The target is a RidA family protein with this sequence: MTLERTAVNPVAWSQELGFNQGELVSGETRTLYISGQTAMSAEGRPEHDGDIAAQLALSLDNVEGVLAAAGMSLGNLVRLNVYTTDVDALFPHYGVLAARLAAAAVAPTTTMLQVTRLAVPGQLVELEATAVA

The starting antibody Fv, numbered sequentially along each of VH and VL, is: VH: QVQLVQSGAEVKKPGASVKVSCKAFGYTFTGYRTHWVRQAPGQGLEWVGWINPNTGITRYAQKFQGRVTMTRDTSISTAYMELSRLRSDDTAVYYCARSQIGFFSYLDSWGQGTMVTVSS VL: DIQMTQSPSSVSASVGDRVTIACQASQYIGKMLNWYQQRPGKAPQLLIYAADYLESGVPSRFSGSGSGTDFTLTINSLQPEDFATYYCQQGDWSLGTFGGGTKLEIK

Here is the predicted structure of the unmutated complex.
Amino acid sequence: MTLERTAVNPVAWSQELGFNQGELVSGETRTLYISGQTAMSAEGRPEHDGDIAAQLALSLDNVEGVLAAAGMSLGNLVRLNVYTTDVDALFPHYGVLAARLAAAAVAPTTTMLQVTRLAVPGQLVELEATAVA
Amino acid sequence: QVQLVQSGAEVKKPGASVKVSCKAFGYTFTGYRTHWVRQAPGQGLEWVGWINPNTGITRYAQKFQGRVTMTRDTSISTAYMELSRLRSDDTAVYYCARSQIGFFSYLDSWGQGTMVTVSS
Amino acid sequence: DIQMTQSPSSVSASVGDRVTIACQASQYIGKMLNWYQQRPGKAPQLLIYAADYLESGVPSRFSGSGSGTDFTLTINSLQPEDFATYYCQQGDWSLGTFGGGTKLEIK
């Protein structure tokens, strides 16, 4: 079986935001579900208190760490959920996420939502992802 | 170092077209939107539109729909703005500037400006 | 298109004064509001992005505030180099409209 990934964009505007409207996947042999990643050190300590940009960057680093442990990379992402305590504070720093996904030549389907709080006190952003190979 | 360098001043007659260039240095041209902003003598800033150099997708201010075309050549990291059917009130300095791609844009680097004069 | 209304259109002030400039969006834009400074004869420069984040190298006497539709640029203890024109701009991904500008002149 050969993995085929087809971007599904009946409208084009989301490509300017770094995500596809849909993605049709066929022929995958492995699916990786990635638990929500926040700005936690390898020892489980919260990092970058008050700094949503640094928290976003470390959260994505932690997503990459899970991918690497499964023999995958950012290029394998098909789905990304972004949870934040403050969408207005996150939006100016969205380019951190967008640039890293663009460098990996991937535009996963994406949802961004504001939530009242995340489970770990002080965490401002959480990334949940799904990858295929 | 991030730098945007624009083509030289232009003098045009009413009804003509002008094409201004903007060459990018010191950053990945296809990773940022290129905006065009104009300023008539003694007046404020007026946003004209943007192009995503990677995709070629454009957005234009309503006022310029049908008269402006933004293009790019990624092999030389250069964006272009062409304004057609010129009239005297198109006389302005035309700036290019870059912004991040995503939900929110801010113009963190600007070209030096290109004076376009439309007179009979 | 979103309309950006900036006030006042001009203000006269002395070195050392505190000046406040207002900007209002015609619809909700969250914190997607930028401020630019333009000195005479120069290209504009980014001053503040996202309503209240200072661009690198901008003096701390500049501050921004606001969210939703109403925004303010404040300059504490004016310096001679601050006499310039200031523009707000909504930074929505699809649009980039500017306010009309506020010219800050020496009294």
């Amino acid at each position: 079986m050969t993995l085929e990934r087809t971007a599904v964009n009946p409208v084009a505007w989301s490509q300017e935001l770094g995500f596809n409207q849909g993605e049709l996947v066929s022929g995958e042999t492995r699916t990786l579900y990635i638990s929500g990643q926040t700005a936690m050190s390898a020892e489980g300590r919260p990092e970058h208190d008050g700094d949503i940009a640094a928290q976003l960057a470390l959260s994505l680093d932690n997503v990459e760490g899970v991918l690497a442990a499964a023999g995958m990379s950012l290029g394998n992402l098909v789905r990304l959920n972004v949870y934040t305590t403050d969408v207005d504070a996150l939006f100016p720093h969205y380019g951190v996420l967008a640039a890293r996904l663009a460098a990996a030549a991937v535009a996963p389907t994406t949802t961004m939502l504001q939530v009242t709080r995340l489970a770990v006190p002080g965490q401002l952003v959480e990334l949940e992802a799904t990858a295929v190979a | 170092q991030v730098q945007l360098v624009q083509s030289g001043a232009e003098v045009k007659k009413p009804g003509a077209s002008v094409k201004v260039s903007c060459k990018a240095f010191g950053y990945t041209f296809t990773g940022y939107r290129t905006h065009w902003v104009r300023q008539a003598p003694g007046q404020g800033l007026e946003w004209v539109g943007w192009i995503n150099p990677n995709t070629g997708i454009t957005r234009y201010a309503q006022k310029f729909q049908g008269r402006v075309t933004m293009t790019r050549d990624t092999s030389i990291s250069t964006a272009y703005m062409e304004l057609s059917r010129l009239r005297s009130d198109d006389t302005a300095v035309y700036y290019c500037a870059r912004s991040q791609i995503g939900f929110f844009s801010y113009l963190d680097s600007w070209g030096q400006g290109t004076m376009v004069t439309v007179s009979s | 298109d979103i309309q950006m209304t900036q006030s006042p259109s001009s203000v006269s002030a002395s070195v050392g004064d505190r000046v406040t400039i207002a900007c209002q969006a015609s619809q909700y834009i969250g914190k997607m509001l930028n401020w630019y400074q333009q000195r005479p004869g120069k290209a504009p420069q980014l001053l503040i992005y996202a309503a209240d984040y200072l661009e690198s190298g901008v003096p701390s006497r500049f501050s921004g505030s606001g969210s939703g539709t109403d925004f303010t640029l404040t300059i504490n203890s004016l310096q001679p180099e601050d006499f310039a024109t200031y523009y707000c701009q909504q930074g929505d991904w699809s649009l980039g409209t500017f306010g009309g500008g506020t010219k800050l002149e020496i009294k």

All structures and binding outcomes described here are computational predictions, not measurements.

The first variant, VL Y53W in CDR-L2, is predicted to be tolerated. Tyr53 grazes target Ala89 and His93, and the larger tryptophan grazes only His93. Elsewhere, VH Tyr106 gains packing and a backbone hydrogen bond at target Pro92, while VH Thr55 loses its bond to target Glu16. With no net benefit, the starting design remains the parent, the design on which new swaps are made and judged.

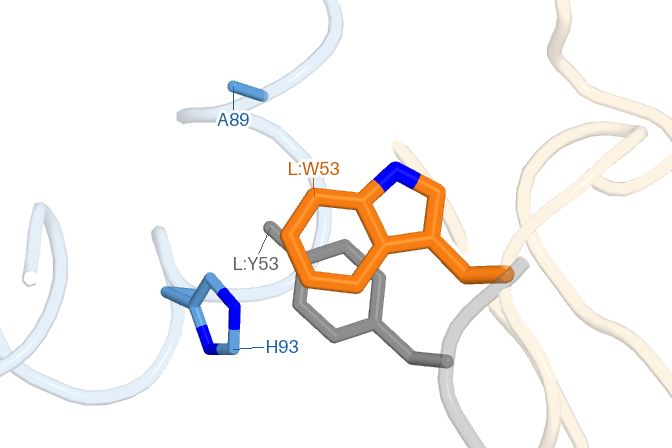
VL Y53W near target Ala89 and His93, with the old side chain gray, the new one orange and target residues blue. Only one of the repeated predictions is pictured each time, with dashes for its possible hydrogen bonds; the discussion ignores those that don't recur across predictions.

VH G102R, in CDR-H3, is expected to give a weaker binder. Gly102 lightly touches target Glu16, Leu17 and Tyr94, whereas the arginine variant cannot be placed reliably on the target. The loop may need the small size or backbone freedom of glycine here.

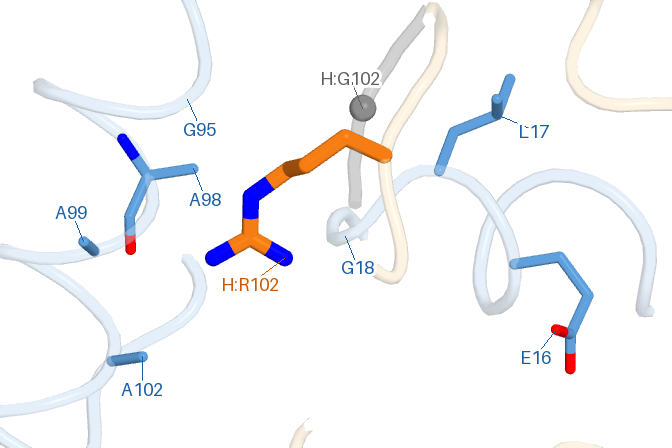
VH G102R with target residues including Glu16, Leu17, Gly95 and Ala98.

Combining VH Q100L/Y106P in CDR-H3 with VL W93Y in CDR-L3 is predicted to be damaging. In the parent, VH Gln100 and Tyr106 only brush target Gly95 and Pro92, respectively, but VL Trp93 rests against target Trp13, Glu16 and Leu17. The variant's binding mode is uncertain. A smaller ring could cover that patch less well, and proline could distort CDR-H3, but the effects cannot be separated.

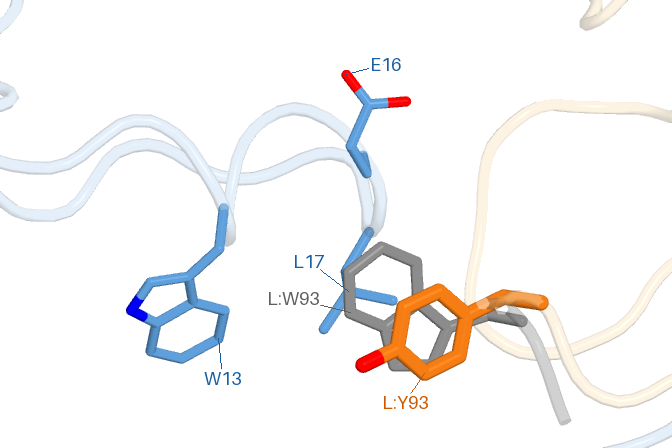
VL W93Y beside target Trp13, Glu16 and Leu17.

A variant carrying VH I101K and VL Y49I/W93D is expected to bind more weakly. VH Ile101, in CDR-H3, skims target Glu16, Gly95 and Ala98, and the framework residue VL Tyr49 lies against target Pro92. No dependable complex emerges after the swaps. Two aromatic contacts are removed, and the new aspartate might repel target Glu16, though no single swap can be blamed.

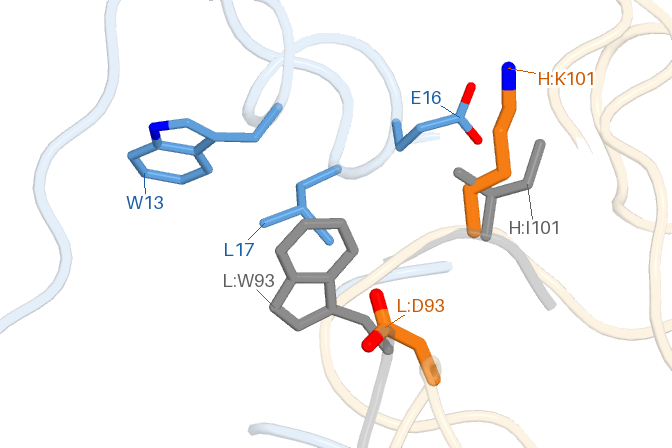
VL W93D and VH I101K with target Trp13, Glu16 and Leu17.

The CDR-H2 swap VH R59Y leaves predicted binding about the same and is not kept. Arg59 makes only glancing contact with target Trp13, and tyrosine finds no lasting partner, so little is lost from this parent.

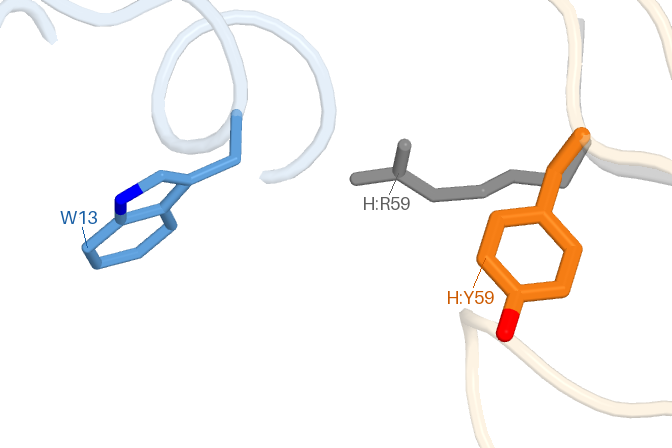
VH R59Y near target Trp13.

On its own, VL Y49N is predicted to be damaging. A small polar amide replaces the ring that lies against target Pro92, and the complex is no longer modelled with confidence. Aromatic faces pair well with proline rings, so losing that contact is a plausible cause.

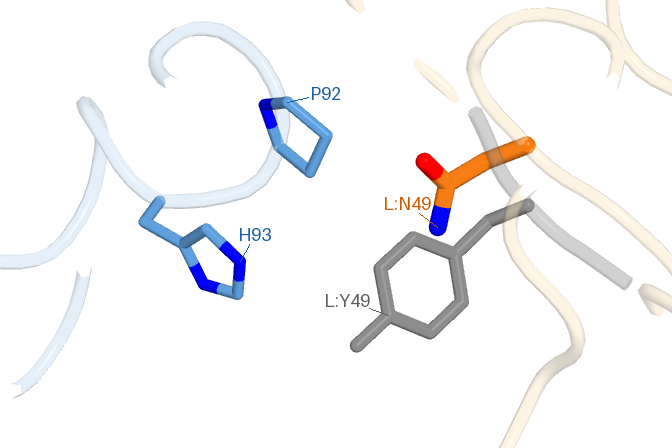
VL Y49N beside target Pro92 and His93.

With VH N52K and VL K31M/W93D, the Fv is expected to be a far weaker binder. In the parent, VH Asn52 of CDR-H2 packs against and hydrogen-bonds to target Glu16, and VL Lys31 of CDR-L1 leans on target Asp88. The variant has no trustworthy placement from which to read new contacts. Every variant lacking VL Trp93 fares poorly, which suggests that the indole matters, although other swaps always accompany its loss.

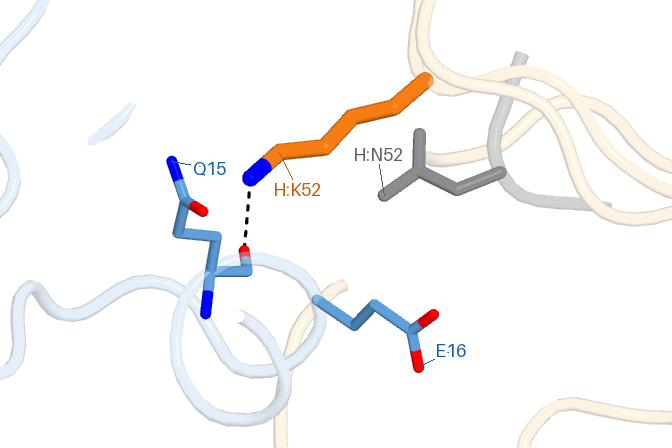
VH N52K with target Gln15 and Glu16.

VH T55N, in CDR-H2, is predicted to be highly advantageous, and this variant becomes the parent. Thr55 hydrogen-bonds to target Glu16, whereas Asn55 merely brushes target Gln15. The surrounding contacts rearrange: VH Asn52 releases Glu16, VL Trp93 stops packing against it, and VH Arg59 forms a salt bridge with it. VH Ile57 also settles against target Gln15, and VH Gln100 bonds to the backbone of target Phe91. The gain probably comes from this reorganization, which gives the glutamate a new charged partner, more than from any contact of the asparagine itself.

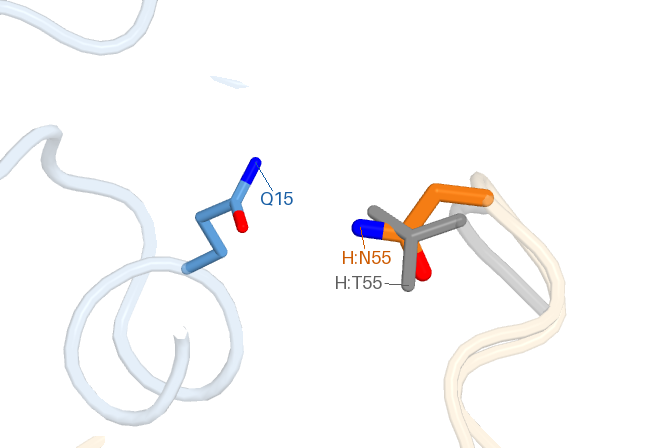
VH T55N near target Gln15, with the old binder laid onto the new pose.

A much weaker binder is expected from VH R59N/F104Y together with VL Y49F. VH Tyr104 in CDR-H3 preserves the packing against target Phe91 and Pro92, and VL Phe49 still meets Pro92, but VH Asn59 gives up the salt bridge to target Glu16. VH Asn52 and Asn55 bond to that glutamate instead, VL Trp93 trades a hydrogen bond to it for packing, and VH Ile57 leaves target Gln15. The missing salt bridge is the likeliest explanation, though this variant does not isolate it.

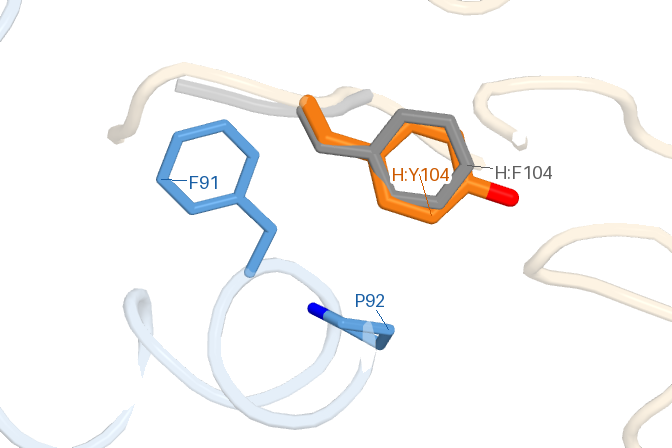
VH F104Y beside target Phe91 and Pro92.

VH N55S is predicted to be severely damaging. Where Asn55 only grazes target Gln15, serine hydrogen-bonds to target Glu16, as threonine did. VH Asn52 returns to Glu16 and VL Tyr28 bonds to target Asp88, while the VH Arg59 salt bridge, the VH Ile57 contact with Gln15 and the VH Gln100 bond to target Phe91 disappear. A short hydroxyl side chain here seems to favor the earlier arrangement, so a new hydrogen bond can come at the expense of better contacts.

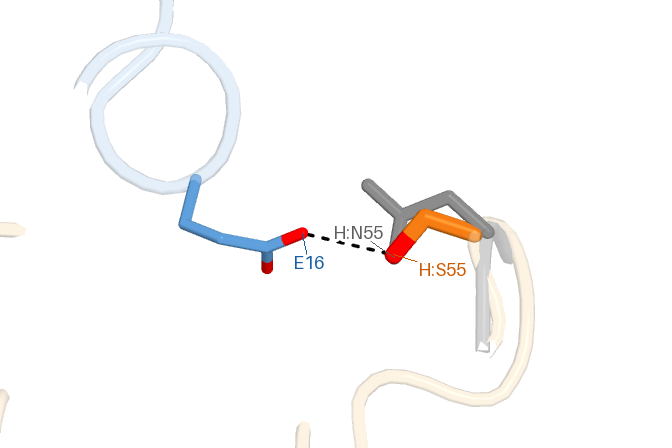
VH N55S near target Glu16, with the old binder laid onto the new pose.

The triple swap VH T58Y/I101S/Y106E is expected to weaken binding. Position 58 in CDR-H2 loses only a faint contact with target Glu16. Ile101, however, packs against target Ala98 and shares a backbone hydrogen bond with target Gly95, while serine just skims Glu16 and Gly95. Glu106 keeps neither the packing nor the backbone bond of Tyr106 at target Pro92, and VH Gln100 loses its bonds to the backbone of target Phe91 and Tyr94. Together, the swaps appear to loosen CDR-H3.

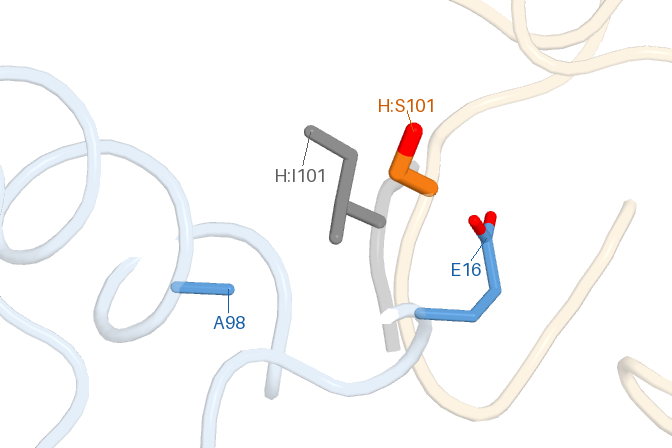
VH I101S with target Glu16 and Ala98.

For VH F104I, the predicted effect is damaging. Isoleucine meets target Phe91 and Pro92 just as phenylalanine does, so the contacts alone do not explain the result. A flat aromatic side chain may fit these rings better than a branched one.

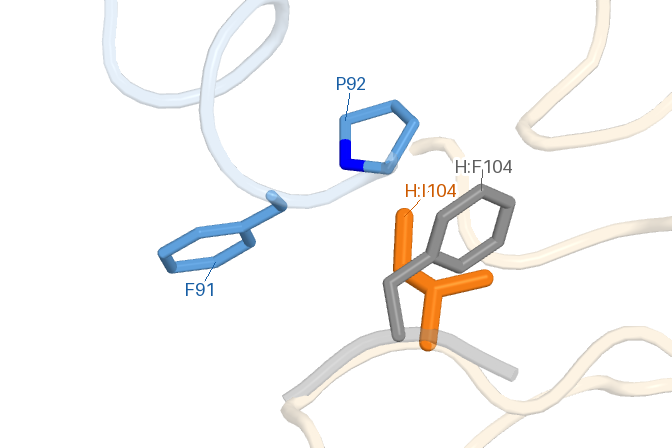
VH F104I beside target Phe91 and Pro92.

The VH I101L variant is expected to be a stronger binder and is carried forward. Leucine keeps the packing against target Ala98, although the backbone hydrogen bond to target Gly95 is no longer seen. No new contact accounts for the gain, but moving the branch point away from the backbone may ease the fit against the helix.

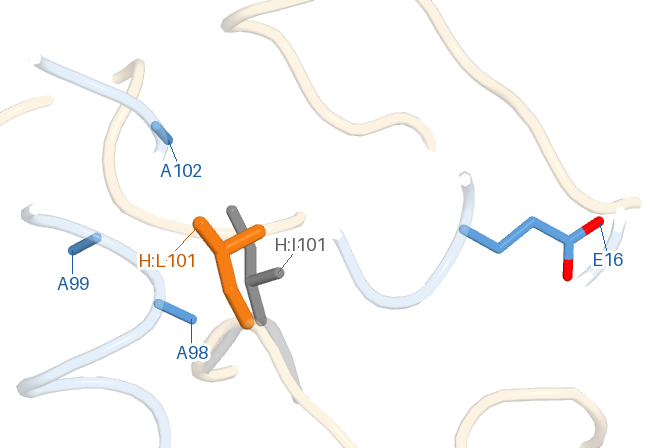
VH I101L with target Glu16, Ala98, Ala99 and Ala102.

Adding VH G31D and VL Y53S/G96P is predicted to be advantageous, and all three swaps pass into the parent. In CDR-H1, Asp31 packs against target Ala99, which glycine hardly reached. VL Ser53 drops the marginal contacts with target Ala89 and His93, and VL position 96 in CDR-L3 has no stable target contact before or after. The added packing may help, as may a loop stiffened by proline, but the credit belongs to the set.

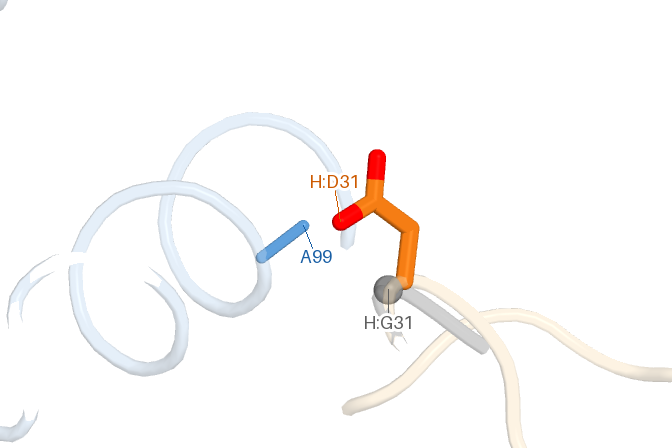
VH G31D beside target Ala99.

VH T58K is predicted to be tolerated without benefit, so the parent keeps threonine. Both residues make only slight contact with target Glu16, and the added positive charge forms no salt bridge.

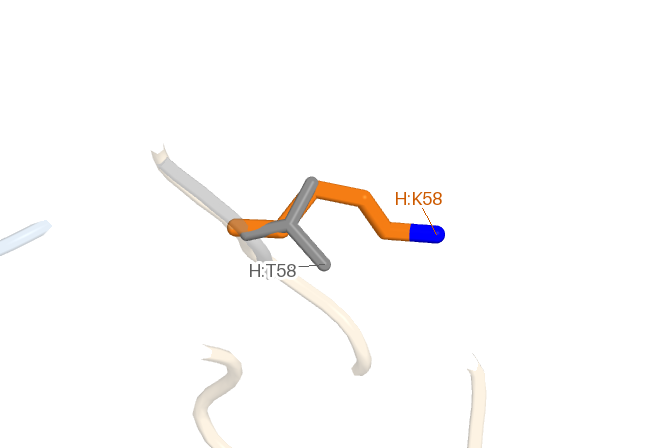
VH T58K, with no target residue close enough to be drawn.

VH L101M is expected to yield a far weaker binder. Leu101 now rests on both Ala98 and Ala99 of the target, whereas methionine retains only Ala98. VH Asn54 also parts from target Ala102, VH Ile57 leaves target Gln15, and VL Trp93 packs against target Glu16 instead of hydrogen-bonding to it. Since isoleucine, leucine and methionine are all hydrophobic, shape seems to decide the fit against these alanines.

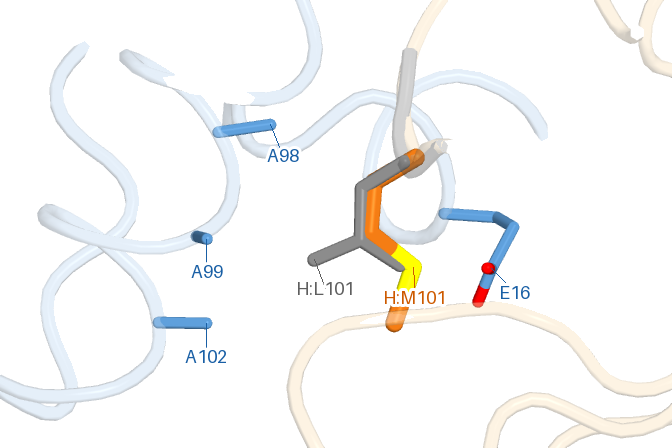
VH L101M with target Glu16, Ala98, Ala99 and Ala102.

With VH D31N, predicted binding is essentially unchanged, and the parent stands. Asparagine packs against target Ala99 as aspartate does, suggesting that this contact does not depend on a negative charge.

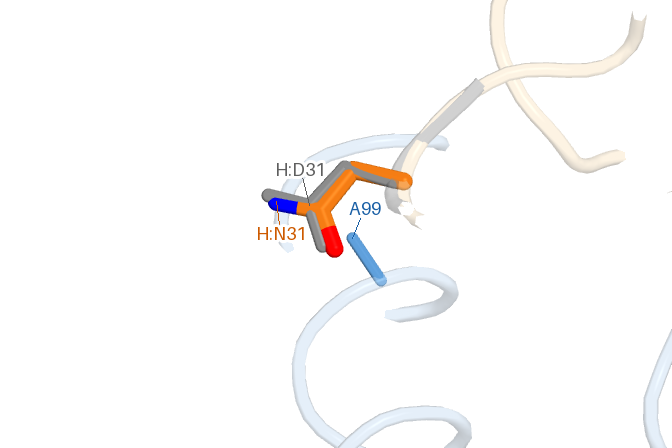
VH D31N beside target Ala99.

The best design overall carries VH G31D/T55N/I101L and VL Y53S/G96P, and is expected to be a far stronger binder than the starting Fv: VH: QVQLVQSGAEVKKPGASVKVSCKAFGYTFTDYRTHWVRQAPGQGLEWVGWINPNNGITRYAQKFQGRVTMTRDTSISTAYMELSRLRSDDTAVYYCARSQLGFFSYLDSWGQGTMVTVSS VL: DIQMTQSPSSVSASVGDRVTIACQASQYIGKMLNWYQQRPGKAPQLLIYAADSLESGVPSRFSGSGSGTDFTLTINSLQPEDFATYYCQQGDWSLPTFGGGTKLEIK

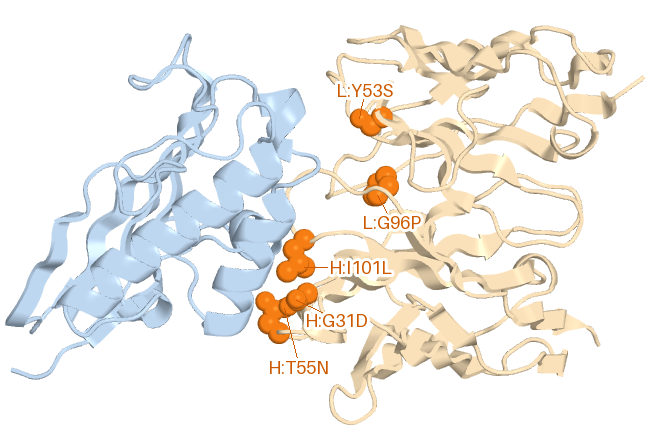
The final complex, with the target pale blue, the binder pale orange and side chains that differ from the start as orange spheres.

Against this target, the predictions favor a binder that combines a polar network around Glu16 with close packing from Phe91 to Ala102. Target Glu16 takes a salt bridge from VH Arg59, a backbone hydrogen bond from VH Arg33, and packing from VH Trp50 and Ile57. VL Trp93 also bonds to it while covering target Trp13 and Leu17. Asparagine is preferred at VH 55, where threonine and serine engage the glutamate themselves and the Arg59 bridge is absent.

Around target Phe91 and Pro92, the favored design presents aromatic rings at VH 103, 104 and 106 and VL 49, with VH Gln100 bonding to the target backbone. The helical alanines are best matched by leucine at VH 101, with either aspartate or asparagine at VH 31. VL 53 and VH 58 are more permissive. The predictions argue against arginine at VH 102, methionine at VH 101, a short hydroxyl side chain at VH 55 and loss of the rings at VH 104 or VL 49. Less directly, they also disfavor replacing VL Trp93, or VH Arg59 once its salt bridge has formed.